Substitutions in a nanobody against a Coriobacteriia trypsin-like serine protease

The surface this nanobody covered on its target, a trypsin-like serine protease from Coriobacteriia, consisted mostly of loops, with a short helical stretch and a little strand. It offered tyrosine and tryptophan rings alongside glutamine, histidine and aspartate side chains. All structures and outcomes here were computed, and none came from experiment.

Target sequence: MYEPSKHIATYHIAGFQHWDGALILDQLKPGTPLTLAIEPDNPYDPEAVALFFDSVKLGYIPASESSLPFLMSYFGHDVFELRVLQIDSQATPWKQVRVGLYIKDKR

Starting nanobody: QLQLVESGGGLVQAGGSLRLSCTASGSALGLGWFRQGPGKEREFVAVIIVERGTTYYVDSVKGRFTISRDNAKNTLYLQMNSLKSEDTAVYYCAAQTNPLGEFDYWGKGTRVTVSS

Modelled complex:
Amino acid sequence: MYEPSKHIATYHIAGFQHWDGALILDQLKPGTPLTLAIEPDNPYDPEAVALFFDSVKLGYIPASESSLPFLMSYFGHDVFELRVLQIDSQATPWKQVRVGLYIKDKR
Amino acid sequence: QLQLVESGGGLVQAGGSLRLSCTASGSALGLGWFRQGPGKEREFVAVIIVERGTTYYVDSVKGRFTISRDNAKNTLYLQMNSLKSEDTAVYYCAAQTNPLGEFDYWGKGTRVTVSS
Repeated sequence: MYEPSKHIATYHIAGFQHWDGALILDQLKPGTPLTLAIEPDNPYDPEAVALFFDSVKLGYIPASESSLPFLMSYFGHDVFELRVLQIDSQATPWKQVRVGLYIKDKR
Repeated sequence: QLQLVESGGGLVQAGGSLRLSCTASGSALGLGWFRQGPGKEREFVAVIIVERGTTYYVDSVKGRFTISRDNAKNTLYLQMNSLKSEDTAVYYCAAQTNPLGEFDYWGKGTRVTVSS
């Protein structure tokens, strides 16, 4: 029996309105896995962590919450999972997608 | 630092039209209109993403309101057609200069009253 990942944070995707996530909103469901990529050269946040569904950029982990996932990824540690928790297409764009950050099983 | 000045509010009969303007003193990544009706919380109306030109609207105004901008005048517009009494509100211009942040710059608002 597989041990579940540990949930450690929940937030709305920051900056969702600035990218193409609205074009694929109907493909996002609770449980949909997302990927992350760091942006150490981001002019607004040196610890920015971008979120993707396939090749589509959705936005960012909020700047107040991005340091730990940024640092782990920067040092090559693939320890996090990201999943969609909730979609609210009637909310303002920056509140339409809630995501969960999870720690994978330890090695 | 960034100043936003709304104009164009007034009294209009239901079914009528009105165009709001907002002059910005500087650059922004997102520009939008919000409104607060009597006894209600402030709500999102429309936003335009400056670089991409993408627009978003609250469902209740889709097909009736159009957000646009004139880059040469650094001016944001809201064309409001087929106005209804529920559109009565103070309309605020707002700006976002950090795509990872919230709308942090706000005008003082312009009042729109729709009479039946």

Residues are numbered sequentially along each chain, not by an antibody scheme, and every substitution was in the binder. Initially, binder I49, R52, Y56 and Q96 gathered around the target stretch from Q17 to D20. Binder N98, P99 and L100 lay against target Y44, while binder F34, F44 and F103 met target W94.

1. L100F was predicted to be harmless but no improvement, and was not kept. Leucine at this CDR3 position had touched target Y44 and Y60. Phenylalanine also reached D45 and A48 and made a backbone hydrogen bond with G15. Binder Q96 and P99 lost their packing against target H18, which may have offset those gains.

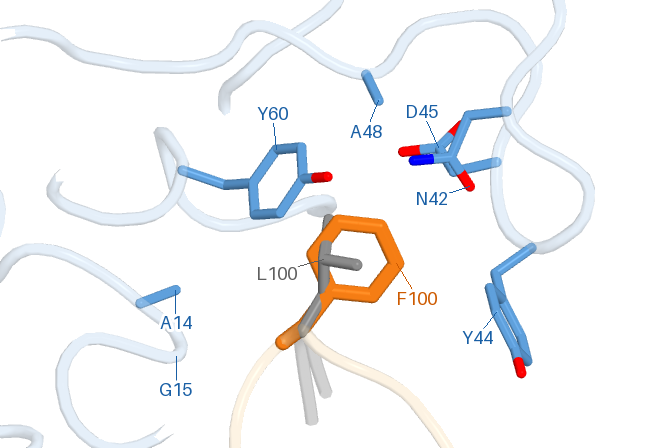
L100F near target G15, Y44, D45 and Y60, with the old side chain gray, the new one orange and target residues blue. Throughout, dashed lines are the polar contacts of just the one model drawn; the description keeps to bonds found in a majority of the models.

2. E102D left the modelled interaction about the same, so glutamate stayed. Shortening the side chain preserved its charge, and neither residue made lasting contact with the target.

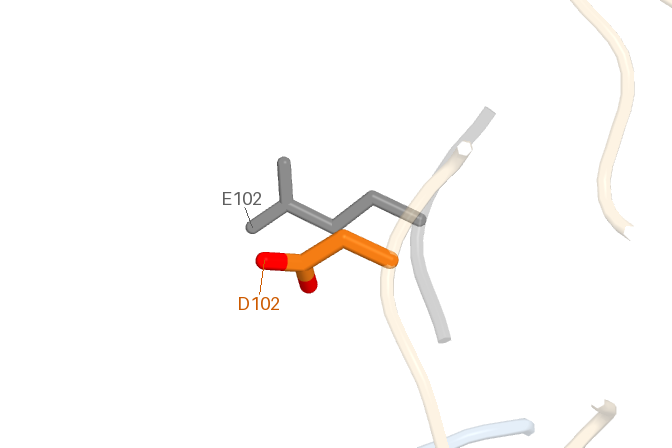
E102D, with no target residue near enough to draw.

3. Y56S together with P99S was computed to be unfavorable. Serine 56 still touched target P93 but lost tyrosine's packing and hydrogen bond at Q17. Serine 99 traded target H18 and Y44 for packing and a hydrogen bond at W19. The small side chains probably covered too little surface, though either substitution could have been responsible.

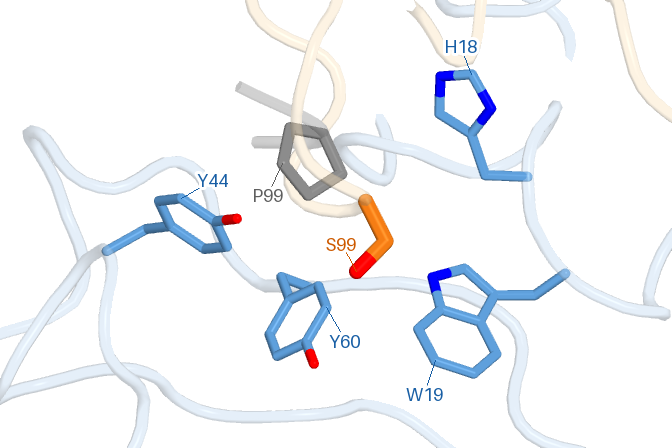
P99S with target H18, W19, Y44 and Y60.

4. With Y56I alone, the modelled interaction got weaker. Isoleucine touched target Q17 and A22, but gave up P93 and the hydrogen bond to the Q17 backbone. That suggested tyrosine's long, hydroxyl-tipped ring suited this site. The starting sequence remained the working design.

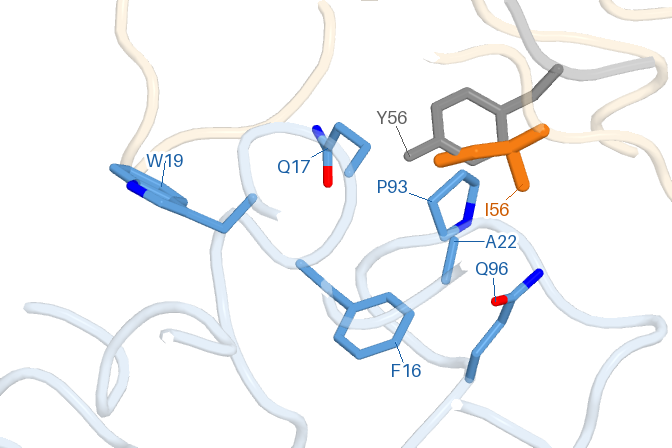
Y56I with target Q17, A22 and P93.

5. G30S was predicted to be neutral and was set aside. Glycine had only grazed target H18, and serine merely brushed Q17 and H18. Packing against H18 passed from binder Q96 to R52, apparently an even exchange.

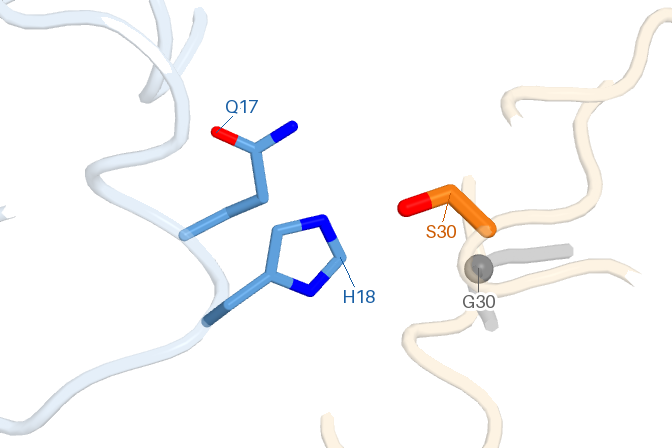
G30S beside target Q17 and H18.

6. Combining P99I with L100F was predicted to be helpful, and this candidate became the working design. Isoleucine kept proline's contacts with target H18 and Y44 and added W19 and Y60. Phenylalanine extended leucine's footprint to target N42, D45, A48 and A63. Since L100F alone had been neutral, the gain probably came from isoleucine's hydrophobic bulk among the target rings, by itself or in cooperation with phenylalanine.

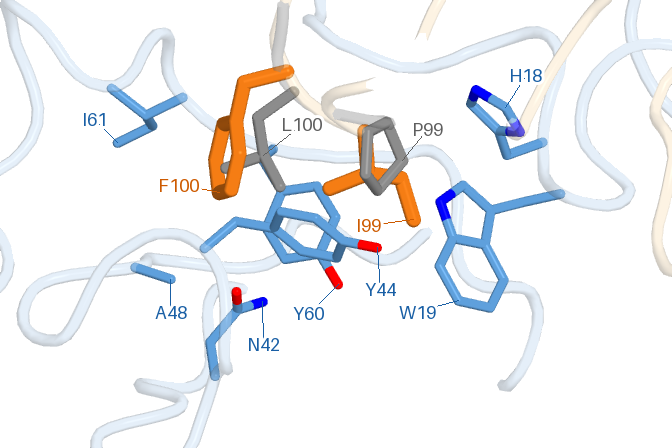
P99I and L100F among target H18, W19, Y44 and Y60.

7. I99S weakened the modelled interaction relative to the new working design. Serine held on to target W19 but lost H18, Y44 and Y60. This single change supported the idea that the aromatic patch needed a larger, nonpolar partner, and isoleucine stayed.

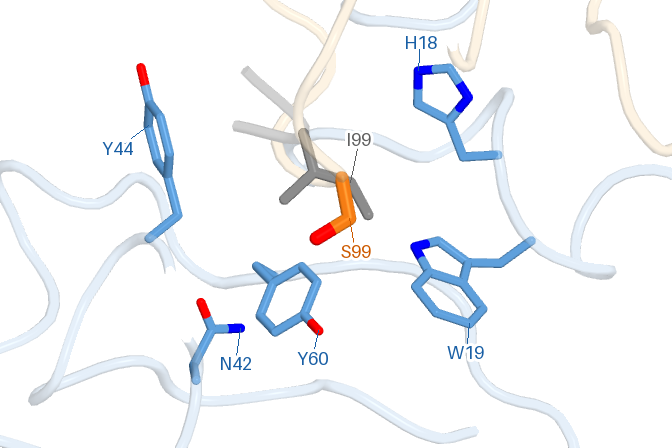
I99S with target H18, W19, Y44 and Y60.

8. Q96S was predicted to be harmful. Binder glutamine had hydrogen-bonded to target Q17 and H18, whereas serine scarcely reached H18. Though also polar, serine was presumably too short, and a new bond from the binder G101 backbone to target Q17 did not compensate.

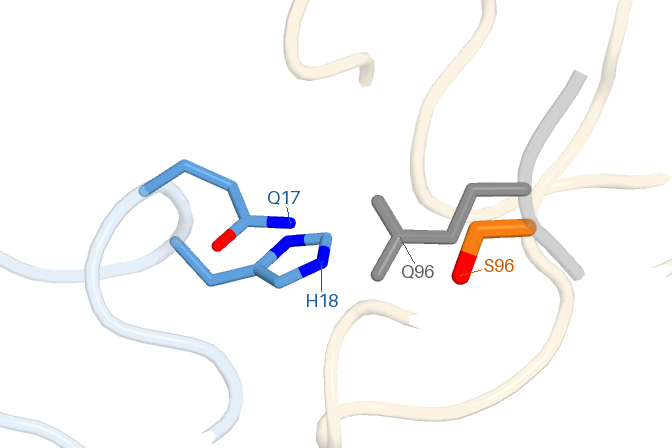
Q96S beside target Q17 and H18.

9. The F100H candidate was computed to be unfavorable. Histidine gained hydrogen bonds to target D45 and, through its backbone, G15, but lost phenylalanine's packing against N42, Y44 and A48. Binder Y56 also lost its bond to target Q17. Burying a polar group means stripping away water, so the new bonds may not have repaid the lost packing.

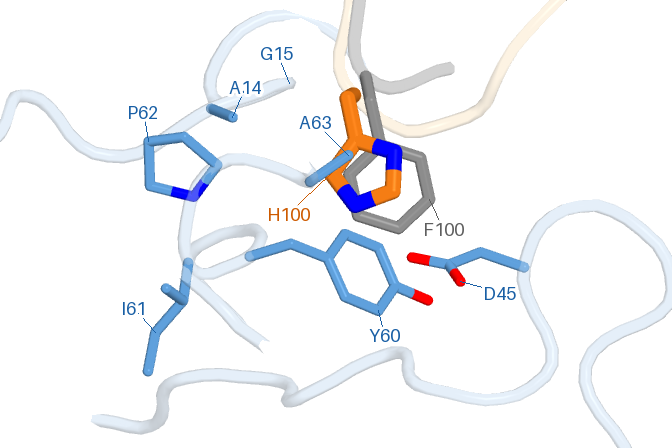
F100H with target G15, D45, Y60 and A63.

10. When T97V and I99L were introduced together, the modelled interaction got weaker. Position 97 only skimmed target Y44 with either residue. Leucine 99 kept target H18 and Y44 but missed W19 and Y60, hinting that branching mattered as well as hydrophobicity, although the substitutions were not tested separately.

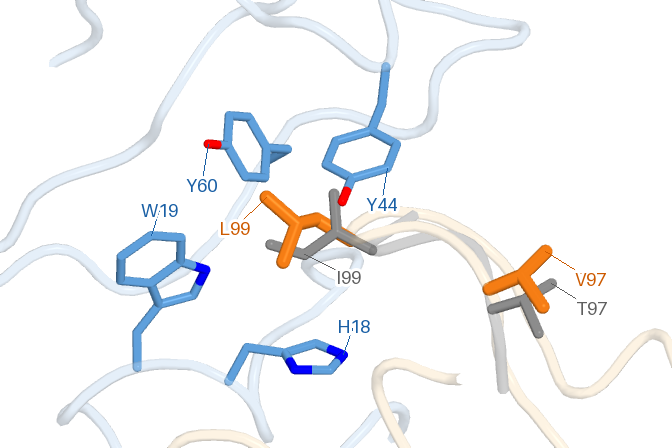
T97V and I99L with target H18, W19, Y44 and Y60.

11. L29N was predicted to be harmful. Leucine had rested against target Y44, while asparagine made only glancing contact with it and H18. Binder I99 also lost target W19 and Y60, and binder F100 lost A63, so leucine may have helped support the CDR3 loop.

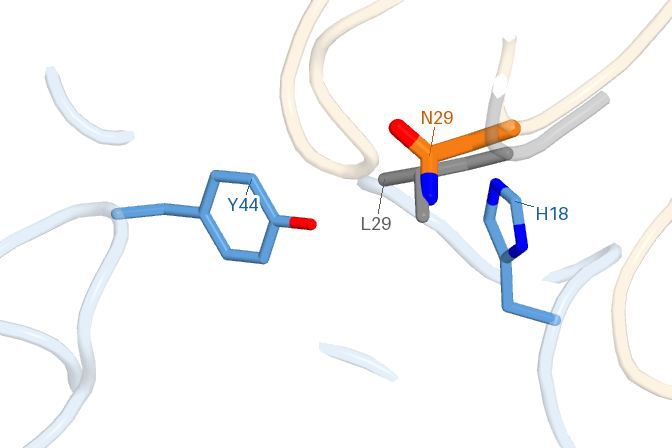
L29N near target H18 and Y44.

12. Y56F paired with E102K was computed to be unfavorable. Phenylalanine kept target Q17 and P93 and added A22, but lacked the hydroxyl for bonding to the Q17 backbone. Lysine reversed the charge at 102 and lost the contact with target W94 that glutamate made in the working design. Either loss could have mattered.

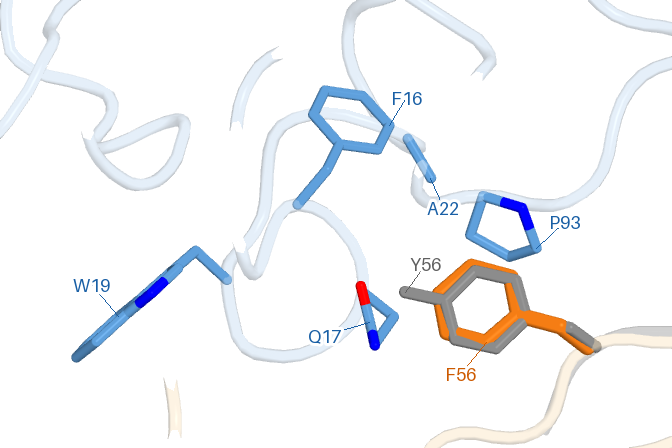
Y56F with target Q17, A22 and P93.

13. I49M with Y56M was predicted to be severely harmful. Isoleucine had packed against target Q17 and H18, and tyrosine against Q17 and P93. The complex could no longer be modelled reliably, leaving the new contacts unknown. Flexible methionines may have been poor replacements for a branched side chain and a rigid ring.

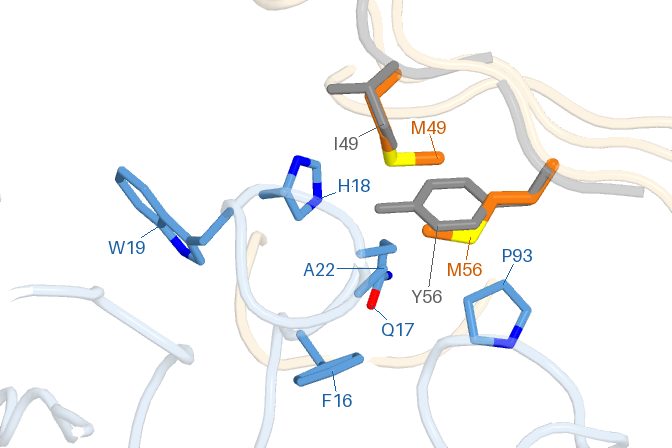
I49M and Y56M with target Q17, H18 and P93.

14. G101S made the modelled interaction stronger and joined I99 and F100 in the working design. Glycine had lightly brushed target Q17, and serine had no persistent partner on the target. Binder R52 regained target W19 while binder F100 lost A48, so the contacts offered no clear explanation. Replacing glycine may have steadied the loop.

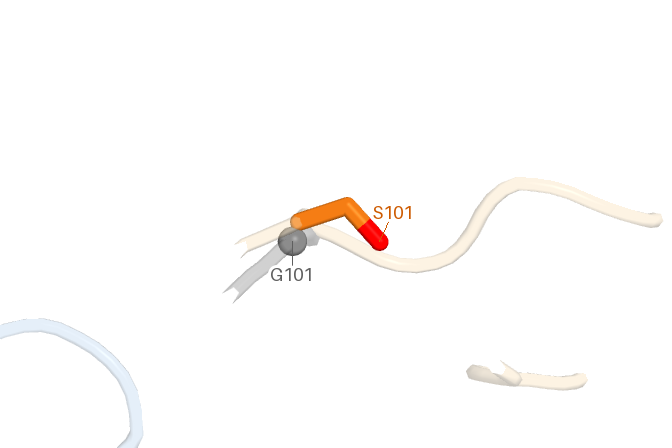
G101S, with no target residue close enough to show.

15. F103W was predicted to be harmless, with no real gain, and phenylalanine was retained. Both rings leaned on target W94, and the larger one found no additional partner.

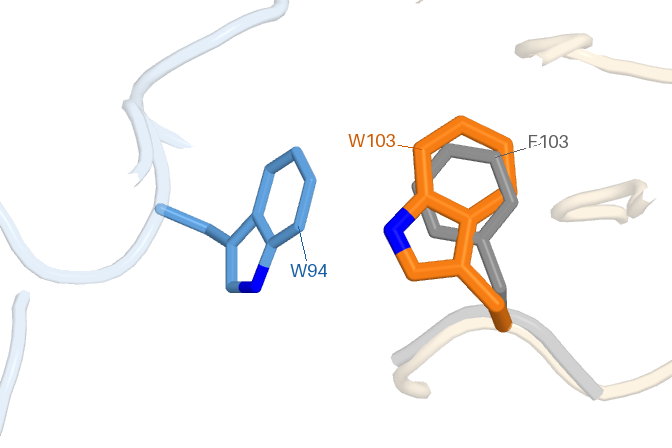
F103W beside target W94.

16. S101I was computed to be favorable and was carried forward. Neither residue engaged the target steadily, and the only contact change was that binder V47 lost target W94, which did not explain the gain. A beta-branched side chain might have restricted the loop further.

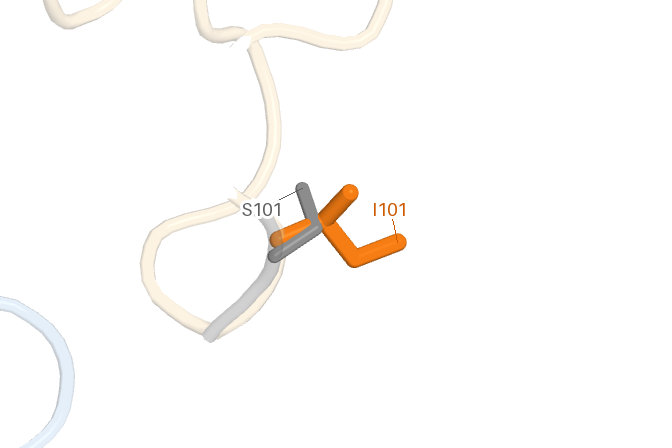
S101I, with no target residue within drawing range.

17. With L29Y and F100W together, the modelled interaction got much weaker, and both were discarded. Leucine had touched target Y44, and phenylalanine Y44, D45, Y60 and A63. No dependable binding arrangement emerged for this candidate. Enlarging both residues beside target Y44 could have caused crowding, but neither could be blamed individually.

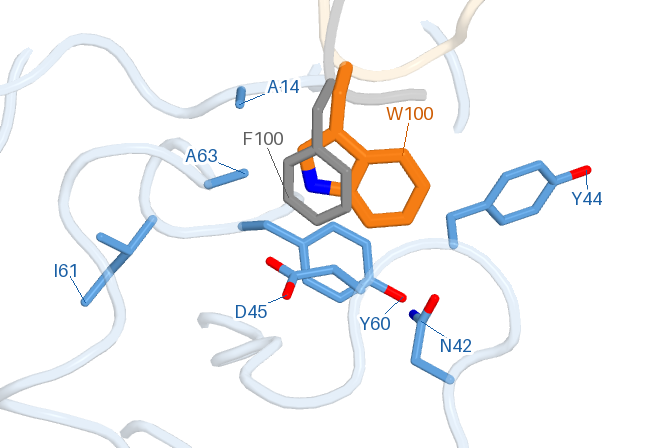
F100W with target Y44, D45, Y60 and A63.

The best design carried P99I, L100F and G101I, the last reached by way of serine. Its predicted interaction was far stronger than that of the starting nanobody.

Final nanobody: QLQLVESGGGLVQAGGSLRLSCTASGSALGLGWFRQGPGKEREFVAVIIVERGTTYYVDSVKGRFTISRDNAKNTLYLQMNSLKSEDTAVYYCAAQTNIFIEFDYWGKGTRVTVSS

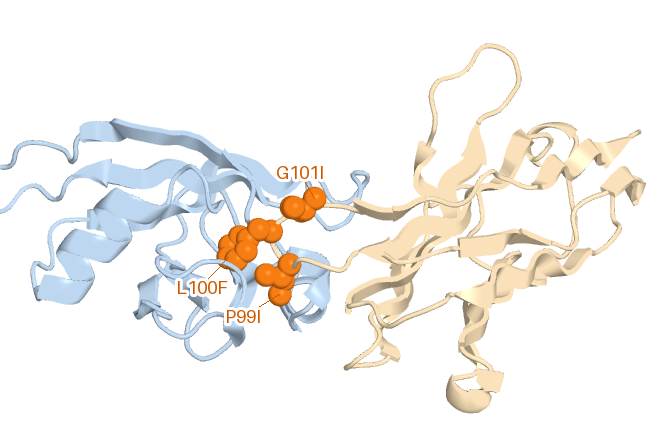
The whole final complex, with the target pale blue, the binder pale orange and side chains that differ from the start as orange spheres.

Overall, the predictions favored well-fitted hydrophobic side chains around target Y44 and Y60: isoleucine at binder 99, which also reached target H18 and W19, phenylalanine at 100 and leucine at 29. Around target Q17 and H18, they favored side chains long enough to hydrogen-bond, namely binder Y56 and Q96, with I49 packing alongside. Position 101 did best as isoleucine despite having no steady contact.

Target W94 was met by binder F34, F44 and F103, and tryptophan served about equally at 103. The final model also retained a salt bridge from binder R52 to target D20 and a hydrogen bond from binder D59 to target Q90, though neither position was varied.

The predictions argued against serine at binder 96 or 99, isoleucine at 56, and the polar replacements asparagine at 29 and histidine at 100. They most strongly disfavored paired methionines at 49 and 56, and tyrosine at 29 combined with tryptophan at 100.